The target is the hydroperoxy fatty acid reductase gpx1.

Target sequence: MTAQANNTIYGFSANALDGSPVALRDFEGKVLLIVNTASQCGFTPQYQGLQALYNRFGDRGFTVLGFPCNQFGQQEPGGSGEIKNFCETRYGVTFPLFEKVEVNGPNAHPLFKFLTAASPGMAIPFLGGAEDIKWNFTKFLVDRQGKVVKRYGSIAKPDEIAADIEKLL

Starting binder sequence: DLDFMEEFYEEFLEFFEEKAEEDGMDRHEMAEFFDFFMYIVYKRVKKMAEGVGDEEEVRKMYKKLGRFIDEMAEKFEEIIEELEENQ

Structure prediction before any mutation:
């Protein structure tokens, strides 16, 4: 492994929704939008916009990677089977989904520790937590070399990210 | 008690509007301010919930939080749109 591999997402792995391990280097060469998701959130309709980005850019080397997370308001309580069924039947999701993870705290998935350190959010003096993910549907844009380019907050709609994706394609 | 959430939203709006007027903001920066608002409210509710022994009451607190965040996000989006139209 090179030092550049350690400065990219390609050194990490995560379990797909079916439990099988996925090396993130399998996505090498693609632009990625990595998103922590939930099924019981007012932002959950963003799955529609995320799918639309995947439909629009997928054949040009783009994908979304969805990571369900229950840390914000307990809005993802179900297991992988319930999550898969919901996403497929309600929103027709066809981009990769992973097993539920934590994204903040000591048990945060190593990928999210890397993402938050590489692209921290707004710093507010004396409050801490600038790196922490703040709520459901936080998004990280990753270029074709696996480097984190930008973070987007929950209120940023997927279609607002399309221009940034196209610049990296 | 979760009554603090609406008062904090009003305080957040005053802070946000002062910063937007002083420094100008693009949509990305405005969204980051709202992230900050959500995070503080969430952390405070989480701390309050840690002191509650009844699992059903905790679930109700988080449902209330979720509905509140949804409502404030809709209101804040209207504010963003107004600011962008006036720029």
């Amino acid at each position: 492994m090179t030092a550049q591999a350690n400065n990219t997402i390609y050194g990490f792995s995560a379990n797909a929704l079916d439990g099988s391990p996925v090396a993130l280097r399998d996505f090498e060469g693609k632009v990625l939008l990595i998103v922590n998701t939930a099924s019981q959130c007012g932002f959950t309709p963003q799955y529609q916009g995320l799918q639309a980005l995947y439909n629009r850019f997928g054949d040009r080397g783009f994908t979304v990677l969805g990571f369900p997370c229950n840390q914000f308001g307990q809005q993802e309580p179900g297991g992988s089977g319930e999550i898969k069924n919901f996403c497929e039947t309600r929103y027709g999701v066809t981009f990769p989904l992973f097993e539920k993870v934590e994204v903040n705290g000591p048990n945060a998935h190593p990928l999210f520790k890397f993402l938050t350190a590489a692209s921290p959010g707004m710093a507010i003096p004396f409050l801490g937590g600038a790196e922490d993910i703040k709520w459901n549907f936080t998004k990280f844009l990753v270029d074709r070399q696996g480097k984190v380019v930008k973070r987007y907050g929950s209120i940023a709609k997927p279609d607002e990210i399309a221009a940034d994706i196209e610049k990296l394609l | 008690d979760l009554d603090f959430m609406e008062e904090f939203y009003e305080e957040f709006l005053e802070f946000f509007e002062e910063k937007a007027e002083e420094d100008g903001m693009d949509r990305h920066e405005m969204a980051e301010f709202f992230d900050f608002f959500m995070y503080i409210v969430y952390k405070r509710v989480k701390k309050m919930a840690e002191g509650v022994g009844d699992e059903e009451e905790v679930r109700k607190m988080y449902k209330k939080l979720g509905r509140f965040i949804d409502e404030m996000a809709e209101k804040f989006e209207e504010i963003i749109e107004e600011l962008e139209e006036n720029q």

All structures and outcomes here are computed predictions, not measurements, and real binding may differ.

The first trial applies A31Q+E32D+E77N to the starting binder, whose A31 touches target I155, E32 touches target M122, and E77 forms a salt bridge with target K157. The model says these substitutions leave the interface about as strong as before. Q31 adds a hydrogen bond to target E160 while N77 gives up the bridge, so gain and loss may cancel. Only an improvement replaces the parent sequence, the best design so far.

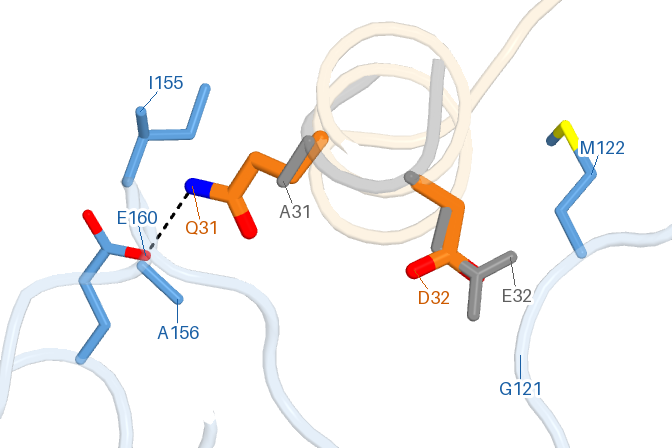
A31Q and E32D near target M122, I155 and E160, with old side chains gray, new ones orange and target residues blue. Throughout, dashed lines are the polar contacts of just the one model drawn; the text counts only contacts that most of the models share.

E32M+D35W+I69S alters E32 beside target M122, I69 against target W135, and D35, which touches target K134 and G153 and hydrogen-bonds to the S154 backbone. The variant is likely a far poorer binder than the parent sequence. It cannot be placed reliably on the target; one possibility is that tryptophan is too large to lie so near the target backbone.

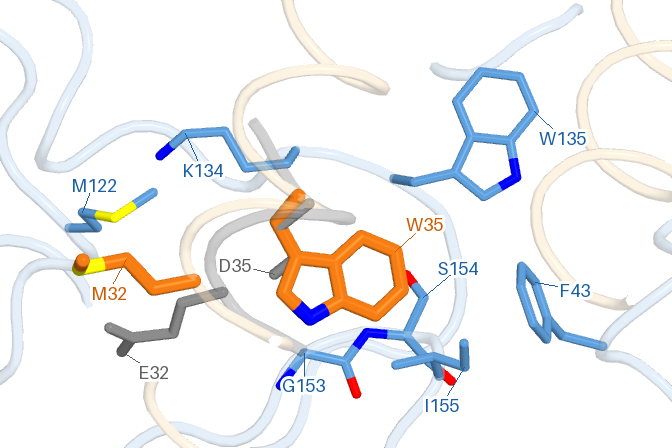
D35W and E32M laid onto the earlier pose, near target M122, K134, G153 and S154.

V58Y+E77K changes a valine that grazes target Q74 and the glutamate paired with target K157. Computationally, this binder compares unfavorably with the parent sequence. Y58 finds no lasting contact, and K77 rests on target I155. Since the earlier N77 variant tolerated losing the bridge, the cost may come from positive charge near target K157 or from the tyrosine.

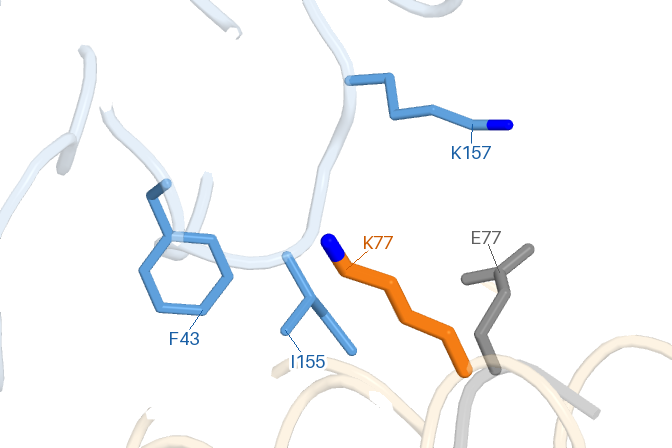
E77K near target F43, I155 and K157.

Y39P+A73I replaces Y39, which hydrogen-bonds to target D132 and touches K134, and A73, which meets target F43. The variant is expected to fall far short of the parent sequence. The binder shifts, losing the hydrogen bond and the contacts of its H28 and F33 with target K150 and M122. Proline probably distorts the second helix, and the larger I73 may crowd target G42 and F43.

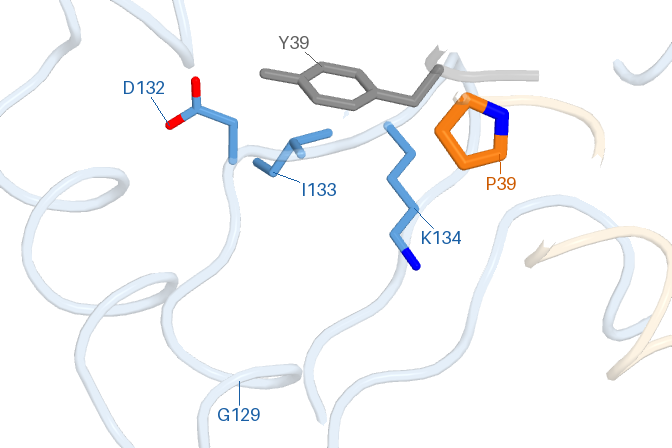
Y39P near target D132 and K134.

M38K+Y42W+V58S changes the peripheral V58 and two residues lying against target W135, of which Y42 also touches target F72 and hydrogen-bonds to the Q71 backbone. These substitutions should make binding much weaker. K38 gains a hydrogen bond to target S154, while W42 keeps the aromatic contacts without the backbone bond. A bulkier ring or a partly buried positive charge could be responsible.

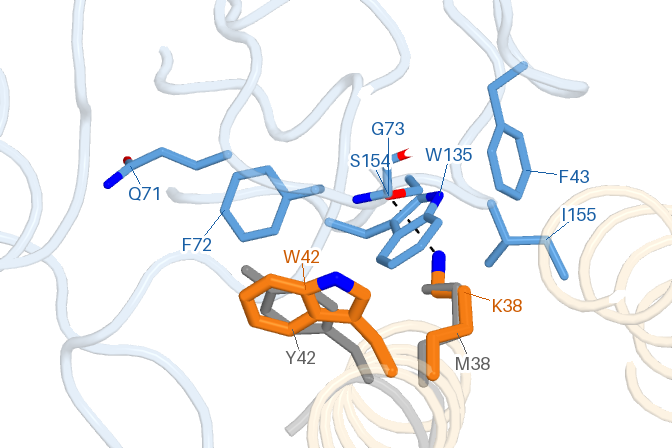
Y42W and M38K near target Q71, F72, W135 and S154.

R59K+F76E+E77R alters the third helix, where R59 brushes target Q74, F76 covers target I155, and E77 pairs with target K157. The model says the interface weakens. E76 hardly reaches I155, and R77, though hydrogen-bonded to that residue's backbone, sits near the like charge of K157. Lost hydrophobic contact and repulsion are both plausible causes.

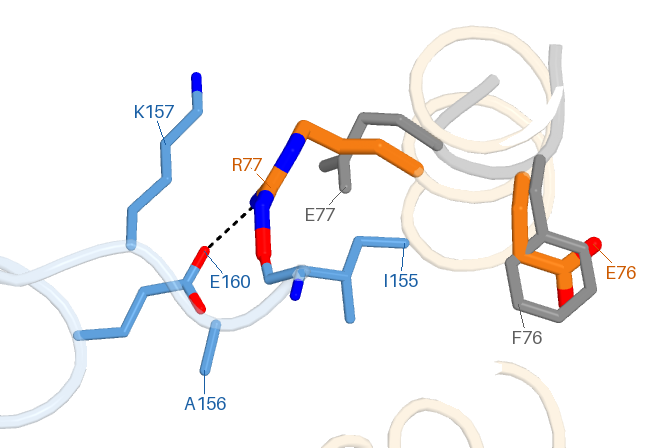
E77R and F76E near target I155, K157 and E160.

E32D+Y42F+Y62F shortens the acid beside target M122 and removes the hydroxyls of Y42, bonded to target Q71, and Y62, which lies on target G73 and Q74. Computationally, the variant binds comparably to the parent sequence. F42 loses the hydrogen bond, but both rings keep their packing, suggesting that aromatic surface matters more here than the hydroxyls.

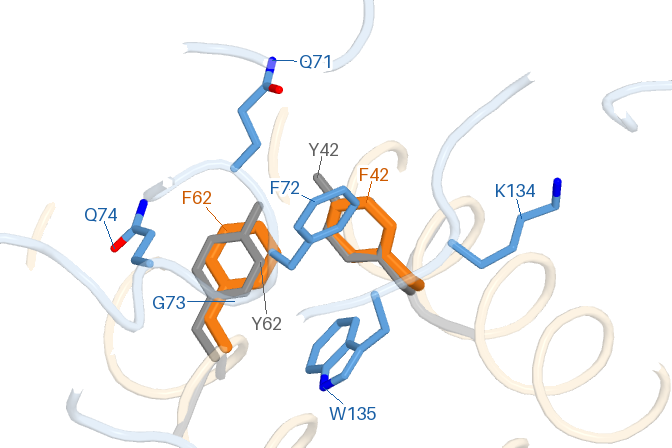
Y42F and Y62F near target Q71, F72, G73, Q74 and W135.

M38A+Y39F trims the methionine on target W135 and the tyrosine bonded to target D132. Given these substitutions, binding is expected to fall short of the parent sequence's. A38 has no stable contact, and F39 stays against target D132 and K134 without the hydrogen bond. Either loss could outweigh the bonds gained elsewhere.

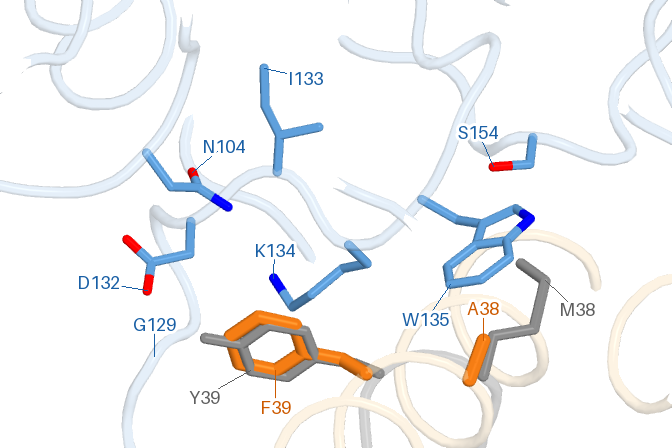
Y39F and M38A near target D132, K134 and W135.

A31Q+D35S+R59Q changes A31 on target I155, D35 against target K134, G153 and S154, and R59 at the edge of target Q74. The combination should make binding tighter, and it becomes the parent sequence. Q31 reaches target A156 and hydrogen-bonds to E160, while S35 retains only the K134 contact. Binder E32 gains a bond to the target M122 backbone, and binder E77 loses its salt bridge. Q31 also appeared in a neutral trial, so a smaller, uncharged residue 35 may contribute, but no substitution is isolated.

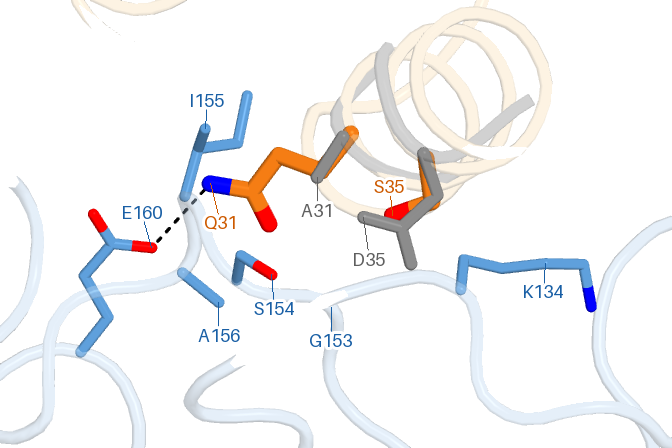
D35S and A31Q near target K134, S154, I155 and E160.

D26N+D70V replaces a loop aspartate with no regular target partner and another that hydrogen-bonds to the target G42 backbone. The result is likely on par with the parent sequence, which is retained. V70 lies against target G42 and F43, perhaps making up for the bond with nonpolar contact.

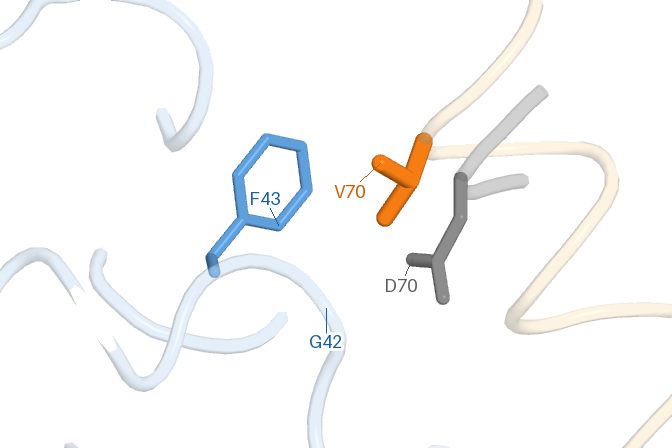
D70V near target G42 and F43.

H28D+Q31R puts charges in place of H28, which touches target K150, and Q31, which bonds to target E160. Computationally, this binder compares very unfavorably with the parent sequence. Both new residues form salt bridges with those same partners, so the contacts do not explain the result. Exposed ion pairs may fail to repay the cost of shedding water.

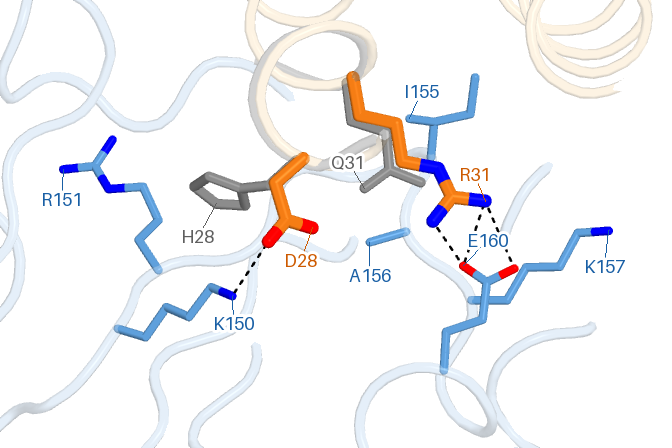
Q31R and H28D near target K150, I155 and E160.

R27E+S35W reverses the charge paired with target E160 and enlarges the serine beside target K134. The variant is expected to bind far less well than the parent sequence. No dependable arrangement of the complex emerges, as in the earlier trial with tryptophan at 35. This again suggests crowding, although repulsion between binder E27 and target E160 could contribute.

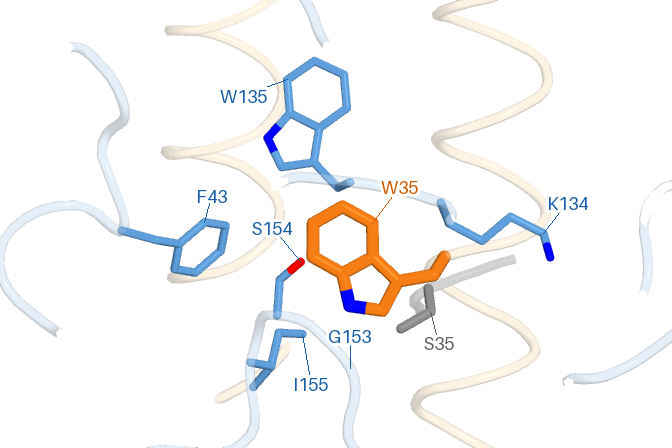
S35W near target K134, G153 and S154.

F76Q+I80F changes F76, which rests on target I155, and I80, which only skims it. These substitutions should weaken binding greatly. Q76 still touches I155 and F80 remains marginal, so the contacts reveal little. A polar amide may be a poor replacement for the ring, consistent with the earlier F76E variant.

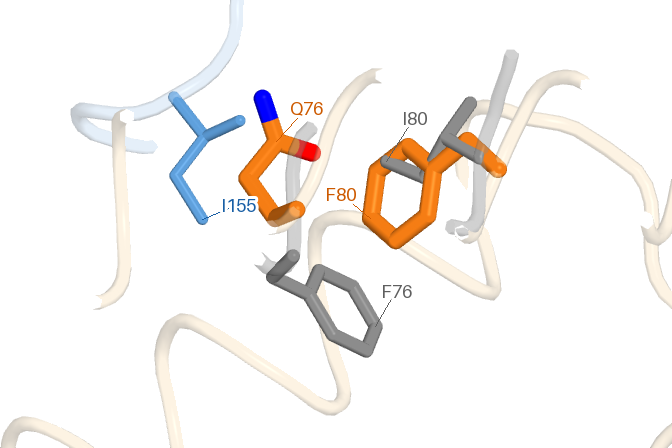
F76Q and I80F near target I155.

H28D+V58Y revisits the histidine on target K150 and the valine bordering target Q74. The model says the pair weakens the interface. D28 again forms a salt bridge with K150, while Y58 scarcely meets the target. Each substitution has already appeared in a poorer variant, so either could be at fault.

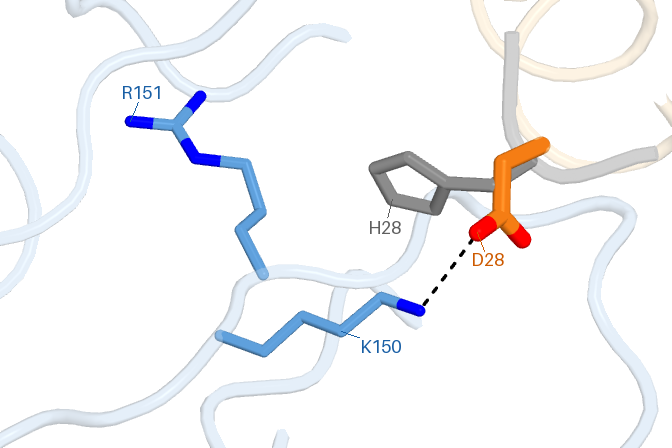
H28D near target K150 and R151.

E29D+Q31L+Y39W alters E29, in glancing contact with target M122, and the hydrogen-bond donors to target E160 and D132. This is likely a poorer binder than the parent sequence. W39 spreads onto target G128 and G129, but both hydrogen bonds disappear and binder F76 leaves target I155. The extra surface apparently cannot replace these interactions.

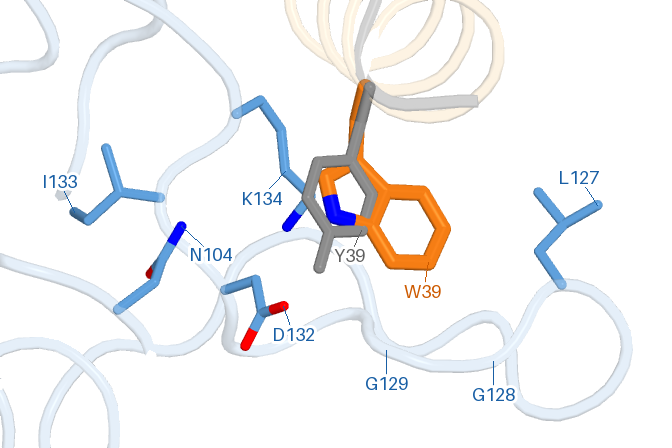
Y39W near target G128, G129, D132 and K134.

F34Y+D70N modifies the ring on target I155 and the aspartate bonded to target G42. Computationally, binding is comparable, and the parent sequence stands. Y34 keeps its contact, and N70 touches target G42 and F43 without the hydrogen bond, which again looks dispensable.

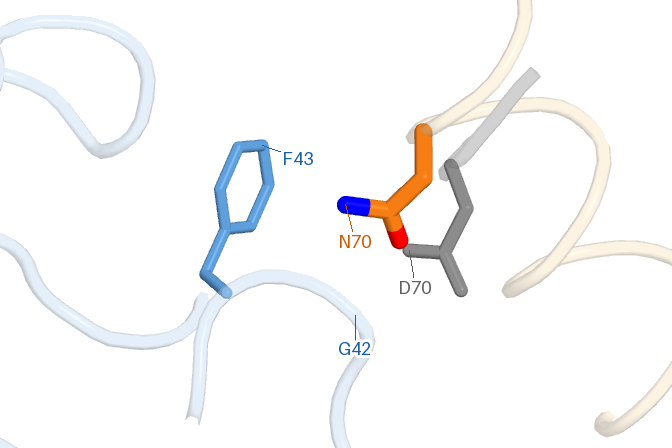
D70N near target G42 and F43.

M38E+G66D replaces M38, lying against target F43 and W135, and G66, which hardly reaches target Q75 and W135. The variant is expected to surpass the parent sequence in binding, and is kept. E38 remains on target W135 and hydrogen-bonds to S154. D66 touches target C41 and bonds to Q75 and the G42 backbone, while binder Q59 gains a bond to target Q74. Aspartate plausibly fills a polar space that glycine left empty, although the two substitutions cannot be separated.

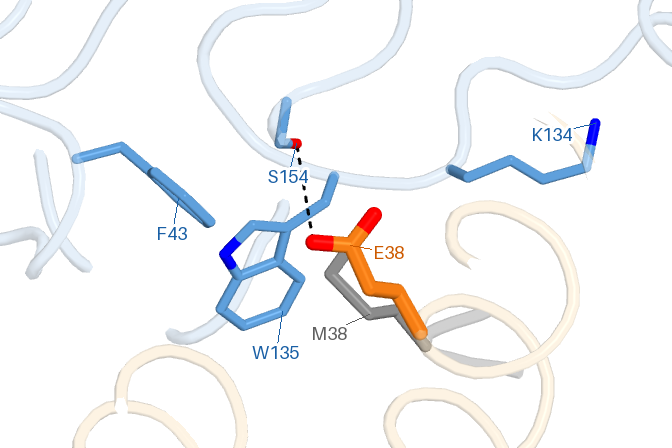
M38E near target F43, K134, W135 and S154.

The best design carries A31Q+D35S+M38E+R59Q+G66D. Its interface is modelled with confidence, and it is predicted to bind better than the starting binder.

Final sequence: DLDFMEEFYEEFLEFFEEKAEEDGMDRHEMQEFFSFFEYIVYKRVKKMAEGVGDEEEVQKMYKKLDRFIDEMAEKFEEIIEELEENQ

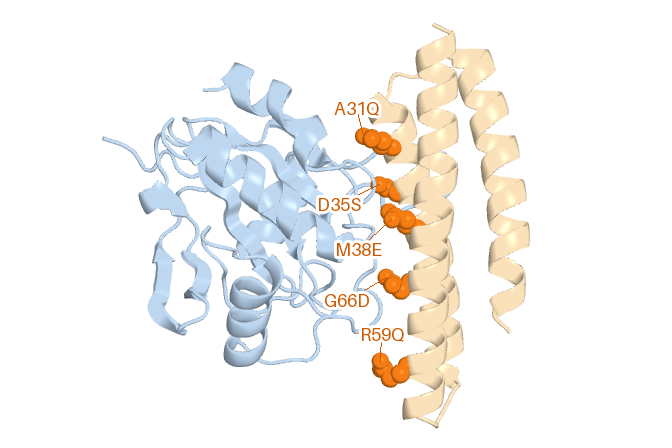
The final complex, with the target pale blue, the binder pale orange and side chains that differ from the start as orange spheres.

The predictions favor a binder whose second and third helices cover the target's exposed hydrophobic residues. Binder Y42, L65 and I69 surround target W135, binder F34, A73 and F76 meet target I155, and binder F33 and F36 lie along target M122, I124 and L127. Tyrosine and phenylalanine appear to serve equally at binder positions 34, 42 and 62, and position 70 accepts aspartate, asparagine or valine.

Around this core, the favored binder has glutamine at 31 and arginine at 27 facing target E160, histidine at 28 on target K150, a small serine at 35, and tyrosine at 39 bonded to target D132. Acids at 38 and 66 accept hydrogen bonds from target S154, G42 and Q75.

The predictions disfavor variants with tryptophan at 35, replacements for Y39, lysine or alanine at 38, tyrosine at 58, polar residues at 76 or positive charge at 77, and they do not reward new salt bridges from 28 or 31. Because every trial combines substitutions, each of these preferences remains an inference.